# Nanobody side chains at the surface of Sco4008

Target, the Streptomyces HTH-type transcriptional repressor Sco4008 C-terminal domain-containing protein: MIDRVLDVGAETVPFDAEDIPGVAGQIFDNLIAHPDLMRLLSWKLLERPGATDQEVATYTAKTTAVAAAQEQGRVEPELGPEDLVAFVLALTQAWFSLTGGMSPTSGSDPWSTRRLARHRDAVVDAVRQITTPHR

Starting nanobody: QVQLQESGGGLVQPGGSLRLSCAASGRTLSDYDMSWFRQAPGKEREFVAVAFSSGGYTFYADSVQGRFTVSRDDAKNTVYLQMNSLKPEDTAVYYCAILKFDFFGLDPEYWGQGTQVTVSA

The two are predicted to dock like this:
Amino acid sequence: MIDRVLDVGAETVPFDAEDIPGVAGQIFDNLIAHPDLMRLLSWKLLERPGATDQEVATYTAKTTAVAAAQEQGRVEPELGPEDLVAFVLALTQAWFSLTGGMSPTSGSDPWSTRRLARHRDAVVDAVRQITTPHR
Amino acid sequence: QVQLQESGGGLVQPGGSLRLSCAASGRTLSDYDMSWFRQAPGKEREFVAVAFSSGGYTFYADSVQGRFTVSRDDAKNTVYLQMNSLKPEDTAVYYCAILKFDFFGLDPEYWGQGTQVTVSA
Repeated sequence: MIDRVLDVGAETVPFDAEDIPGVAGQIFDNLIAHPDLMRLLSWKLLERPGATDQEVATYTAKTTAVAAAQEQGRVEPELGPEDLVAFVLALTQAWFSLTGGMSPTSGSDPWSTRRLARHRDAVVDAVRQITTPHR
Repeated sequence: QVQLQESGGGLVQPGGSLRLSCAASGRTLSDYDMSWFRQAPGKEREFVAVAFSSGGYTFYADSVQGRFTVSRDDAKNTVYLQMNSLKPEDTAVYYCAILKFDFFGLDPEYWGQGTQVTVSA
């Protein structure tokens, strides 16, 4: 085993600038599987808004990888790398921010397996649209 | 290099208490967020608690909120987990780790060896 921490459920999703839509899907899956993770992320933003040096370093590694992929023509260059990473994070978390009070409005359960799968597809598709280079 | 060693596990009856310790060597803990995870037989390792490096802030998994208290003594380079009102479902190997916070998830590092906690009726 190369890294034993791979067995820990709430672990960070490896960033792959060659498949940002896939990363977004994995982030969404992780948030669904580990409800305490979304609570922790929300708590951190409200109570500890400043970034640590470690957090800055991990963010910078991701934006650097995006910038390199944009220069190689593999990722759409119209959005700056920082904006692109921020939008990916926001898209993966949007359902948790907006749907907390929507159940049960029209007989639909926003947390059903089917509705979550549909939303996951929408997140992945949205991320693909902002990351795929124009022809 | 950081080495973490957990201690204080054992067998306890439901409703009982235990205090776990995590002693660090190799580096001072004052700049690190320190966390506890646990792994029950046949399950994935799960987050339990974190003691942040500054401000006295702590955060807990829902399943342990109100029953467990994480604390740190940076002068002793040690992190503690006080576990009260223990239940059989708290049975697990408990690990401490340095927690790196990555908005894509949690990135625990430098795992200790773990200490067994068994809550048996």

The site is mostly helical. It offers nonpolar target residues such as Ile27, Leu37, Leu40, Trp43 and Leu89, charged ones such as Glu47, Arg48 and Lys62, and a loop running through Val8 and Thr12. All structures and binding effects described here are computed, and none are measured.

Numbering is sequential along each chain, with no antibody scheme. Every change is in the nanobody, and each mutant is built from and compared with the current lead, initially the starting sequence.

## CDR3 and its CDR2 neighbors

Problem: In CDR3, Lys100 rests against target Gln54, and Gly105 grazes target Ala10 to Thr12. What follows from Lys100 to Gly with Gly105 to Pro?

Solution: Predicted binding is reduced, and the complex cannot be modelled reliably. One change adds backbone freedom and the other restricts it, so either could reshape the loop.

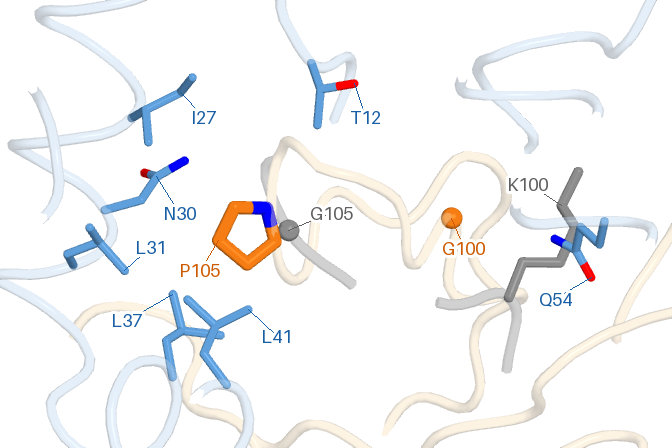
Gly105 to Pro and Lys100 to Gly near target Thr12, Leu37 and Gln54, with old side chains gray, new ones orange and target residues blue. Only one of the repeated predictions is pictured each time, with dashes for its possible hydrogen bonds; a bond that most other predictions lack is treated as absent in the text.

Problem: Phe59 in CDR2 covers target Arg39, Leu40 and Trp43. Asp102 in CDR3 hydrogen-bonds to target Thr12 and forms a salt bridge with target Lys62. How do Phe59 to Leu, Asp102 to Arg and Gly105 to Ala fare?

Solution: Predicted affinity falls sharply, with no dependable pose. Arginine would put positive charge near Lys62, and leucine offers less surface than phenylalanine; both may contribute.

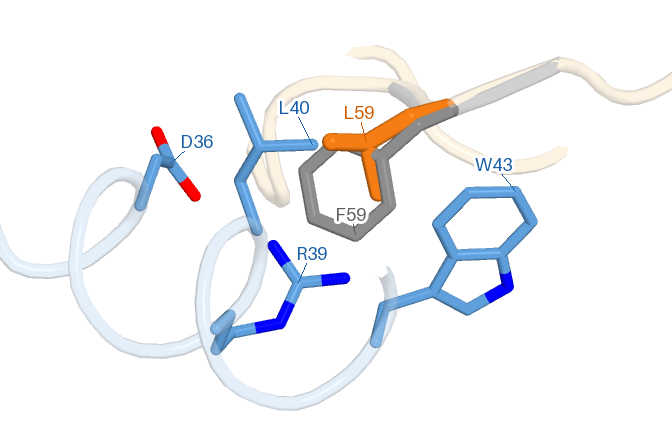
Phe59 to Leu, overlaid on the earlier pose, with target Arg39, Leu40 and Trp43.

Problem: Thr58 in CDR2 only brushes target Trp43. What if Thr58 to Met accompanies Asp102 to Ser, at the residue paired with target Lys62?

Solution: The pair is expected to reduce affinity, and the binding geometry is uncertain. Serine cannot form a salt bridge, which is a plausible cost.

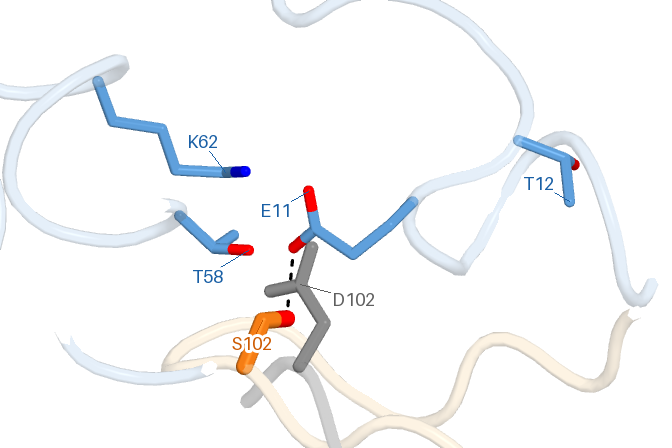
Asp102 to Ser beside target Thr12 and Lys62.

Problem: Tyr57 and Phe59 both contact target Trp43, while Phe104 in CDR3 nestles among target Phe15, Val23, Ile27, Lys62 and Leu89. What do Tyr57 to Trp, Phe59 to Asn and Phe104 to Lys do?

Solution: Predicted binding is greatly reduced, and no clear pose emerges. Burying lysine in a largely nonpolar pocket is probably costly, as is giving up the ring at 59.

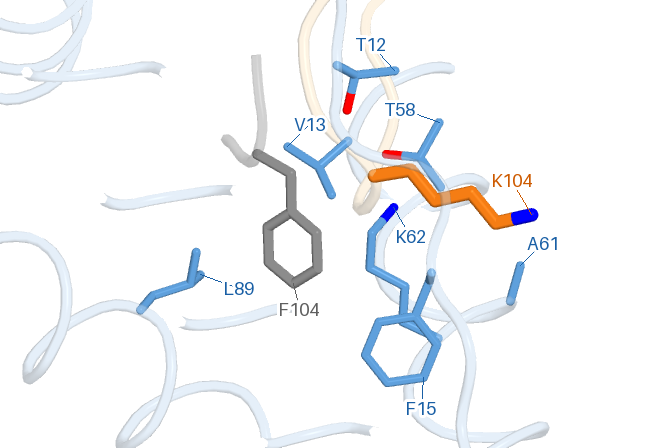
Phe104 to Lys, placed on the earlier pose, among target Phe15, Lys62 and Leu89.

Problem: Leu106 in CDR3 packs against target Ala10, Leu37 and Leu40, and its backbone hydrogen-bonds to that of target Ala10 and Thr12. What comes of Leu106 to Arg with the peripheral Thr58 to Ser?

Solution: Predicted affinity falls, and the nanobody's placement is unresolved. A charged side chain likely suits these target leucines poorly.

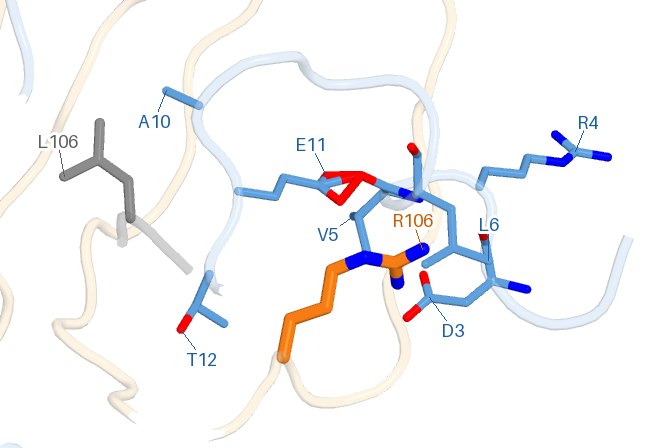
Leu106 to Arg, superimposed on the earlier pose, near target Leu6, Ala10 and Thr12.

## The rim around target Trp43 and Arg48

Problem: Tyr57 leans on target Trp43, and Glu109 in CDR3 has no stable partner. What is the effect of Tyr57 to Ser with Glu109 to Asp?

Solution: Predicted binding is improved, and this mutant becomes the current lead. Ser57 hydrogen-bonds to target Trp43 and Glu47, while Asp109 still has no stable contact. A small hydroxyl side chain seems to suit this polar rim, though the two changes are not tested apart.

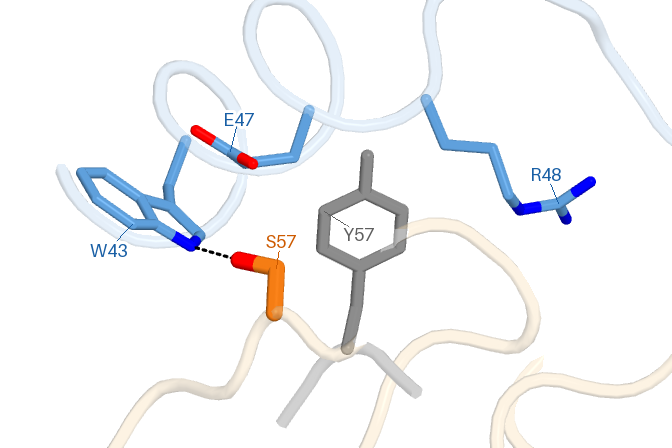
Tyr57 to Ser next to target Trp43, Glu47 and Arg48.

Problem: Asp33 in CDR1 forms salt bridges with target Lys44 and Arg48, yet lies near the like-charged target Glu55. Lys100 meets target Gln54. How does Asp33 to Ala with Lys100 to Leu compare?

Solution: A large fall in affinity is predicted, without a trustworthy pose. Losing the salt bridges may outweigh any relief from repulsion.

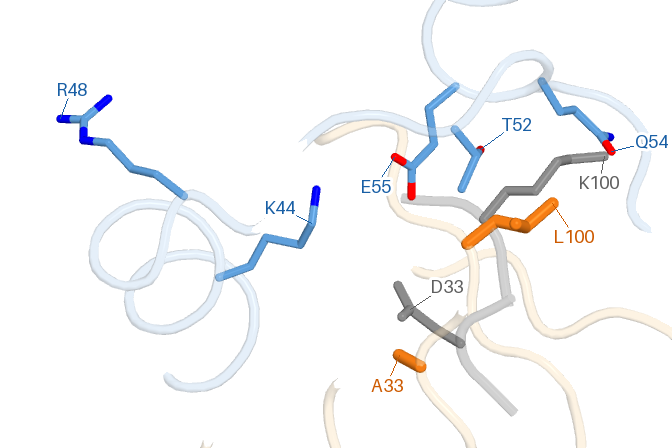
Lys100 to Leu and Asp33 to Ala with target Lys44, Arg48, Gln54 and Glu55.

Problem: Ser53 in CDR2 skims target Arg48, the Thr58 backbone now hydrogen-bonds to target Trp43, and Tyr110 in CDR3 skims target Gln54. What about Ser53 to Ala, Thr58 to Ser and Tyr110 to Phe?

Solution: These changes are expected to reduce affinity. The hydrogen bond at 58 disappears, Phe110 has no stable contact, and nanobody Phe103 leaves target Leu41. Small losses may add up.

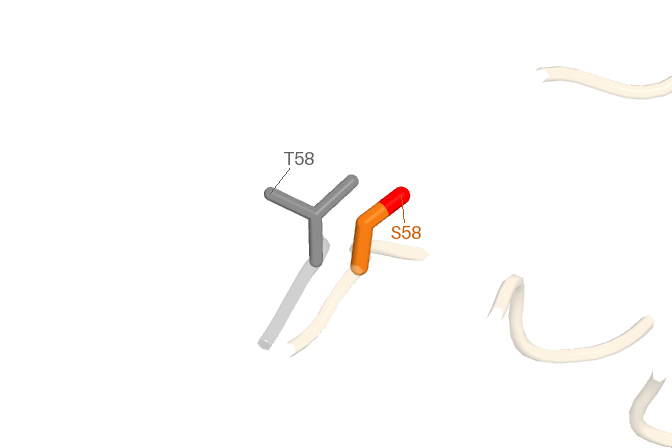
Thr58 to Ser, with no target residue near enough to draw.

## Packing along the target helices

Problem: Phe52 in CDR2 lies on target Trp43 and Lys44, Phe59 on target Arg39, Leu40 and Trp43, and Phe103 in CDR3 on target Leu41, Leu45 and Leu89. What results from Phe52 to Glu, Phe59 to Arg and Phe103 to Glu?

Solution: Predicted affinity falls steeply, and the model finds no convincing arrangement. Charged groups probably cannot repay the cost of shedding water against these mostly nonpolar surfaces.

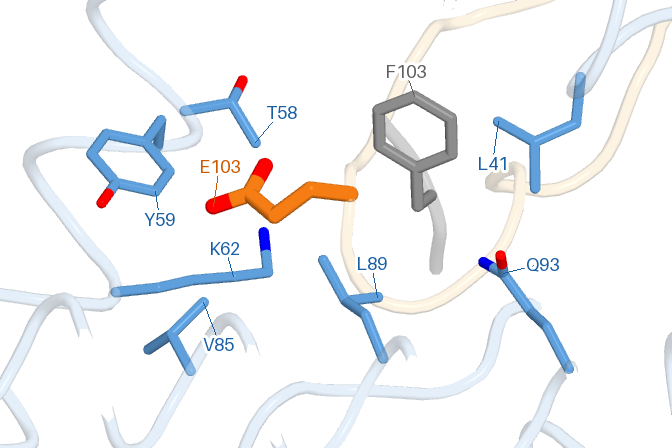
Phe103 to Glu among target Leu41, Tyr59 and Leu89.

Problem: Phe101 in CDR3 packs against target Leu40 and Lys44, near the patch under Phe52. What happens when Phe52 to Tyr and Phe101 to Tyr each add a hydroxyl?

Solution: Predicted binding is strongly reduced, and the pose is in doubt. One or both hydroxyls may lack room or a hydrogen-bond partner.

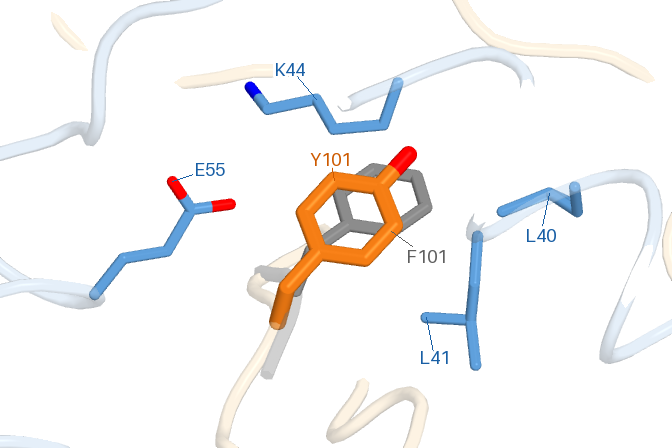
Phe101 to Tyr near target Leu40, Leu41, Lys44 and Glu55.

Problem: Ser57 bonds to target Trp43 and Glu47, Lys100 touches target Gln54, and Leu106 pairs with the target loop backbone. How do Ser57 to Arg, Lys100 to Ile and Leu106 to Phe perform?

Solution: Predicted binding is reduced. Arg57 gains a salt bridge with target Glu47, and Ile100 reaches target Gln54 and Glu55. However, Phe106 loses its backbone bonds to target Ala10 and Thr12, and nanobody Asp102 loses its bond to Thr12. The larger ring may pry the loops apart.

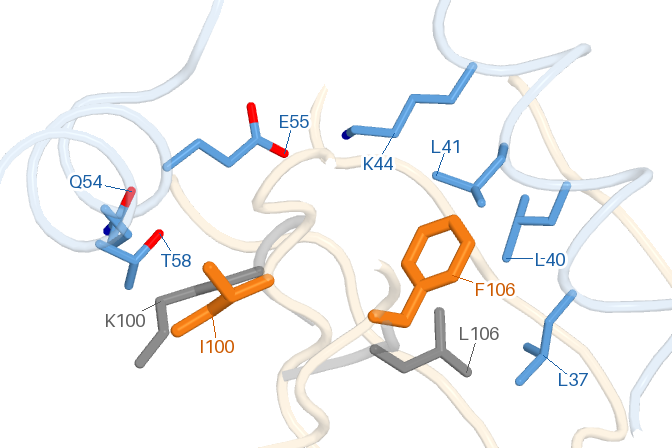
Leu106 to Phe and Lys100 to Ile with target Leu37, Leu40, Gln54 and Glu55.

Problem: Phe52 contacts target Trp43 and Lys44, Lys100 target Gln54, and Asp107 in CDR3 target Thr12. What is expected of Phe52 to Leu, Lys100 to Ile and Asp107 to Ser?

Solution: Predicted affinity rises, and all three changes pass into the current lead. Leu52 stays on target Trp43, Ile100 stays on target Gln54, and Ser107 only grazes target Thr12. Nanobody Val50 now reaches Trp43, and Ser53 hydrogen-bonds to target Arg48, although some CDR3 contacts are lost. The smaller leucine may let CDR2 settle closer, but no single change can be credited.

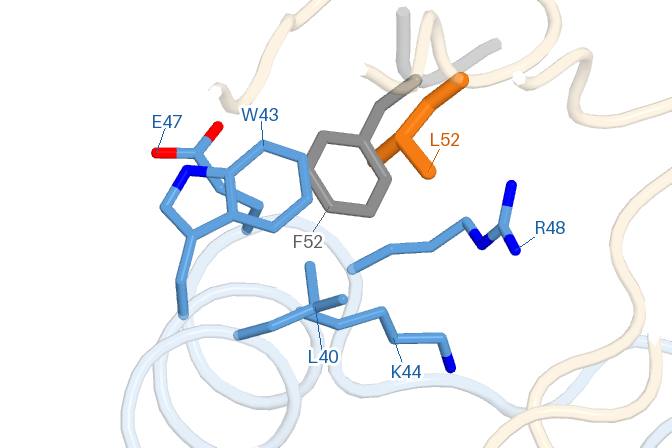
Phe52 to Leu beside target Trp43, Lys44 and Arg48.

Problem: Asp33 now pairs with target Arg48, Phe59 spans target Arg39, Leu40 and Trp43, and Phe101 meets target Leu40, Lys44 and Glu55. What do Asp33 to Asn, Phe59 to Ile and Phe101 to Ile bring?

Solution: They are expected to reduce affinity greatly. Asn33 trades the salt bridge for a hydrogen bond to target Glu55, Ile59 misses target Arg39, and Ile101 no longer packs against Glu55, though its backbone bonds there. The new bonds apparently cannot replace the lost charge pair and ring surfaces.

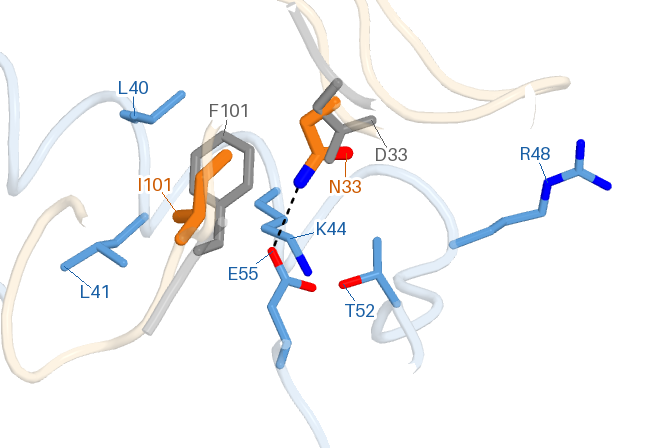
Phe101 to Ile and Asp33 to Asn with target Leu40, Lys44, Arg48 and Glu55.

Problem: Ser53 bonds to target Arg48, Thr58 lightly touches target Trp43, and Phe101 sits against target Leu40, Lys44 and Glu55. What follows Ser53 to Arg, Thr58 to Pro and Phe101 to Trp?

Solution: Predicted affinity falls a long way. Trp101 adds contact with target Trp43, but Arg53 loses the bond to Arg48. Nanobody Asp33 and Ser57 also lose their links to target Arg48 and Glu47. Charge repulsion, crowding or proline's rigidity could be unsettling this rim.

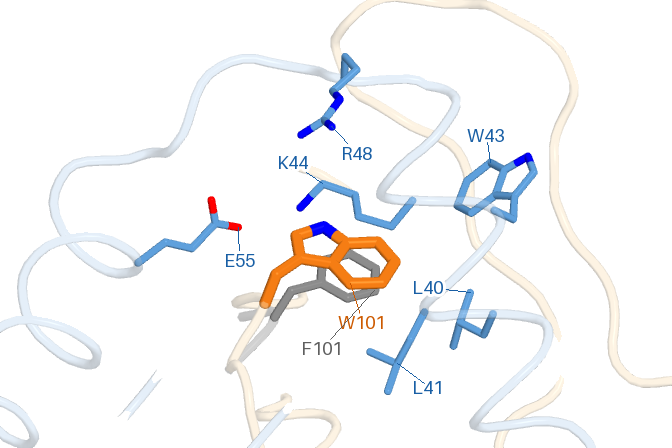
Phe101 to Trp among target Leu40, Trp43, Lys44 and Glu55.

## CDR3 from target Thr12 to Leu89

Problem: Asp102 links target Thr12 and Lys62, and Pro108 in CDR3 brushes target Val8 and Glu11. How does Asp102 to Val with Pro108 to Ile turn out?

Solution: Predicted binding is reduced. Val102 packs against target Thr58 but loses both polar links. Ile108 engages target Asp7, while framework Arg45 loses hold of target Asp7 and Val8. The new packing seems a poor exchange.

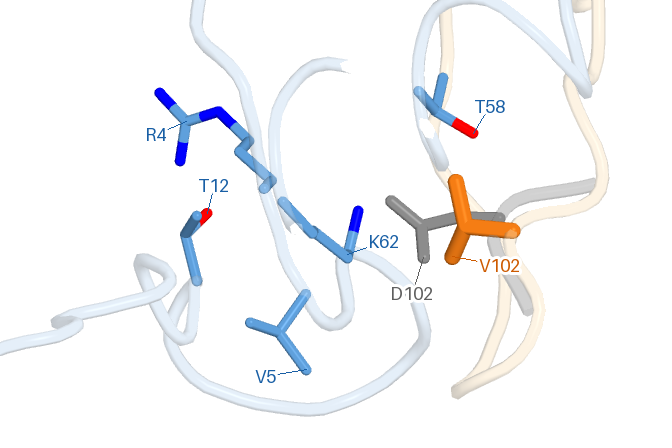
Asp102 to Val near target Thr12, Thr58 and Lys62.

Problem: Phe59 and Phe101 both press on target Leu40. What is the result of Phe59 to Trp with Phe101 to Ile?

Solution: Predicted affinity falls. Trp59 keeps the same partners, and Ile101 gains target Leu41 but leaves target Glu55. Framework Glu44 and Arg45 lose contacts with target Gly9, His34 and Asp7. The local contacts alone do not explain the decline.

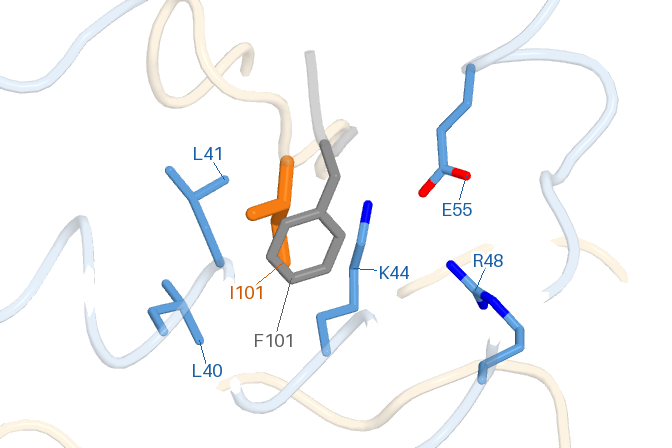
Phe101 to Ile with target Leu40, Leu41, Lys44 and Glu55.

Problem: Asp102 pairs with target Lys62, Phe103 touches target Tyr59 and Leu89, and Phe104 fills the pocket between target Phe15, Ile27, Val85 and Leu89. What do Asp102 to Arg, Phe103 to Leu and Phe104 to Leu do?

Solution: Predicted binding is much reduced, and the nanobody shifts. Arg102 loses target Thr12 and Lys62, Leu103 keeps its partners, and Leu104 falls short of target Val85. Charge reversal and a less filled pocket probably both contribute.

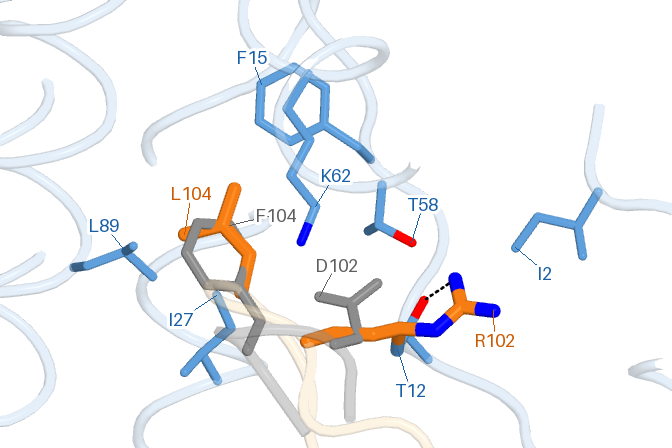
Phe104 to Leu and Asp102 to Arg with target Thr12, Phe15, Lys62 and Leu89.

## What the target wants

The best design carries Phe52 to Leu, Tyr57 to Ser, Lys100 to Ile, Asp107 to Ser and Glu109 to Asp. Its predicted binding is greatly improved over the start, and its interface is modelled with confidence.

Its sequence: QVQLQESGGGLVQPGGSLRLSCAASGRTLSDYDMSWFRQAPGKEREFVAVALSSGGSTFYADSVQGRFTVSRDDAKNTVYLQMNSLKPEDTAVYYCAILIFDFFGLSPDYWGQGTQVTVSA

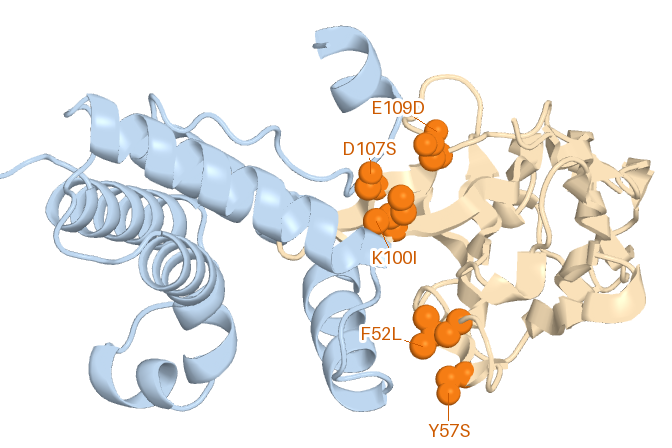
The final complex, with the target pale blue, the nanobody pale orange and side chains that differ from the start as orange spheres.

Because changes come in groups, each positional preference is an inference. The predictions favor a nonpolar core: nanobody Phe59 and Phe101 against target Leu40, Phe103 and Phe104 around target Leu89, and Leu106 on target Leu37 and Leu40, with its backbone bonded to the target loop.

Around that core, they favor Asp33 facing target Arg48 and Asp102 facing target Lys62. In CDR2 they favor compact residues, with Leu52 on target Trp43 and serines at 53 and 57 bonding to target Arg48 and Glu47. Ile100, Ser107 and Asp109 are compatible, though their own contributions are unknown.

The predictions argue against putting charge into the nonpolar core, neutralizing or reversing the aspartates at 33 and 102, and adding bulk at 52, 59, 101 or 106, even when a larger side chain makes a new contact.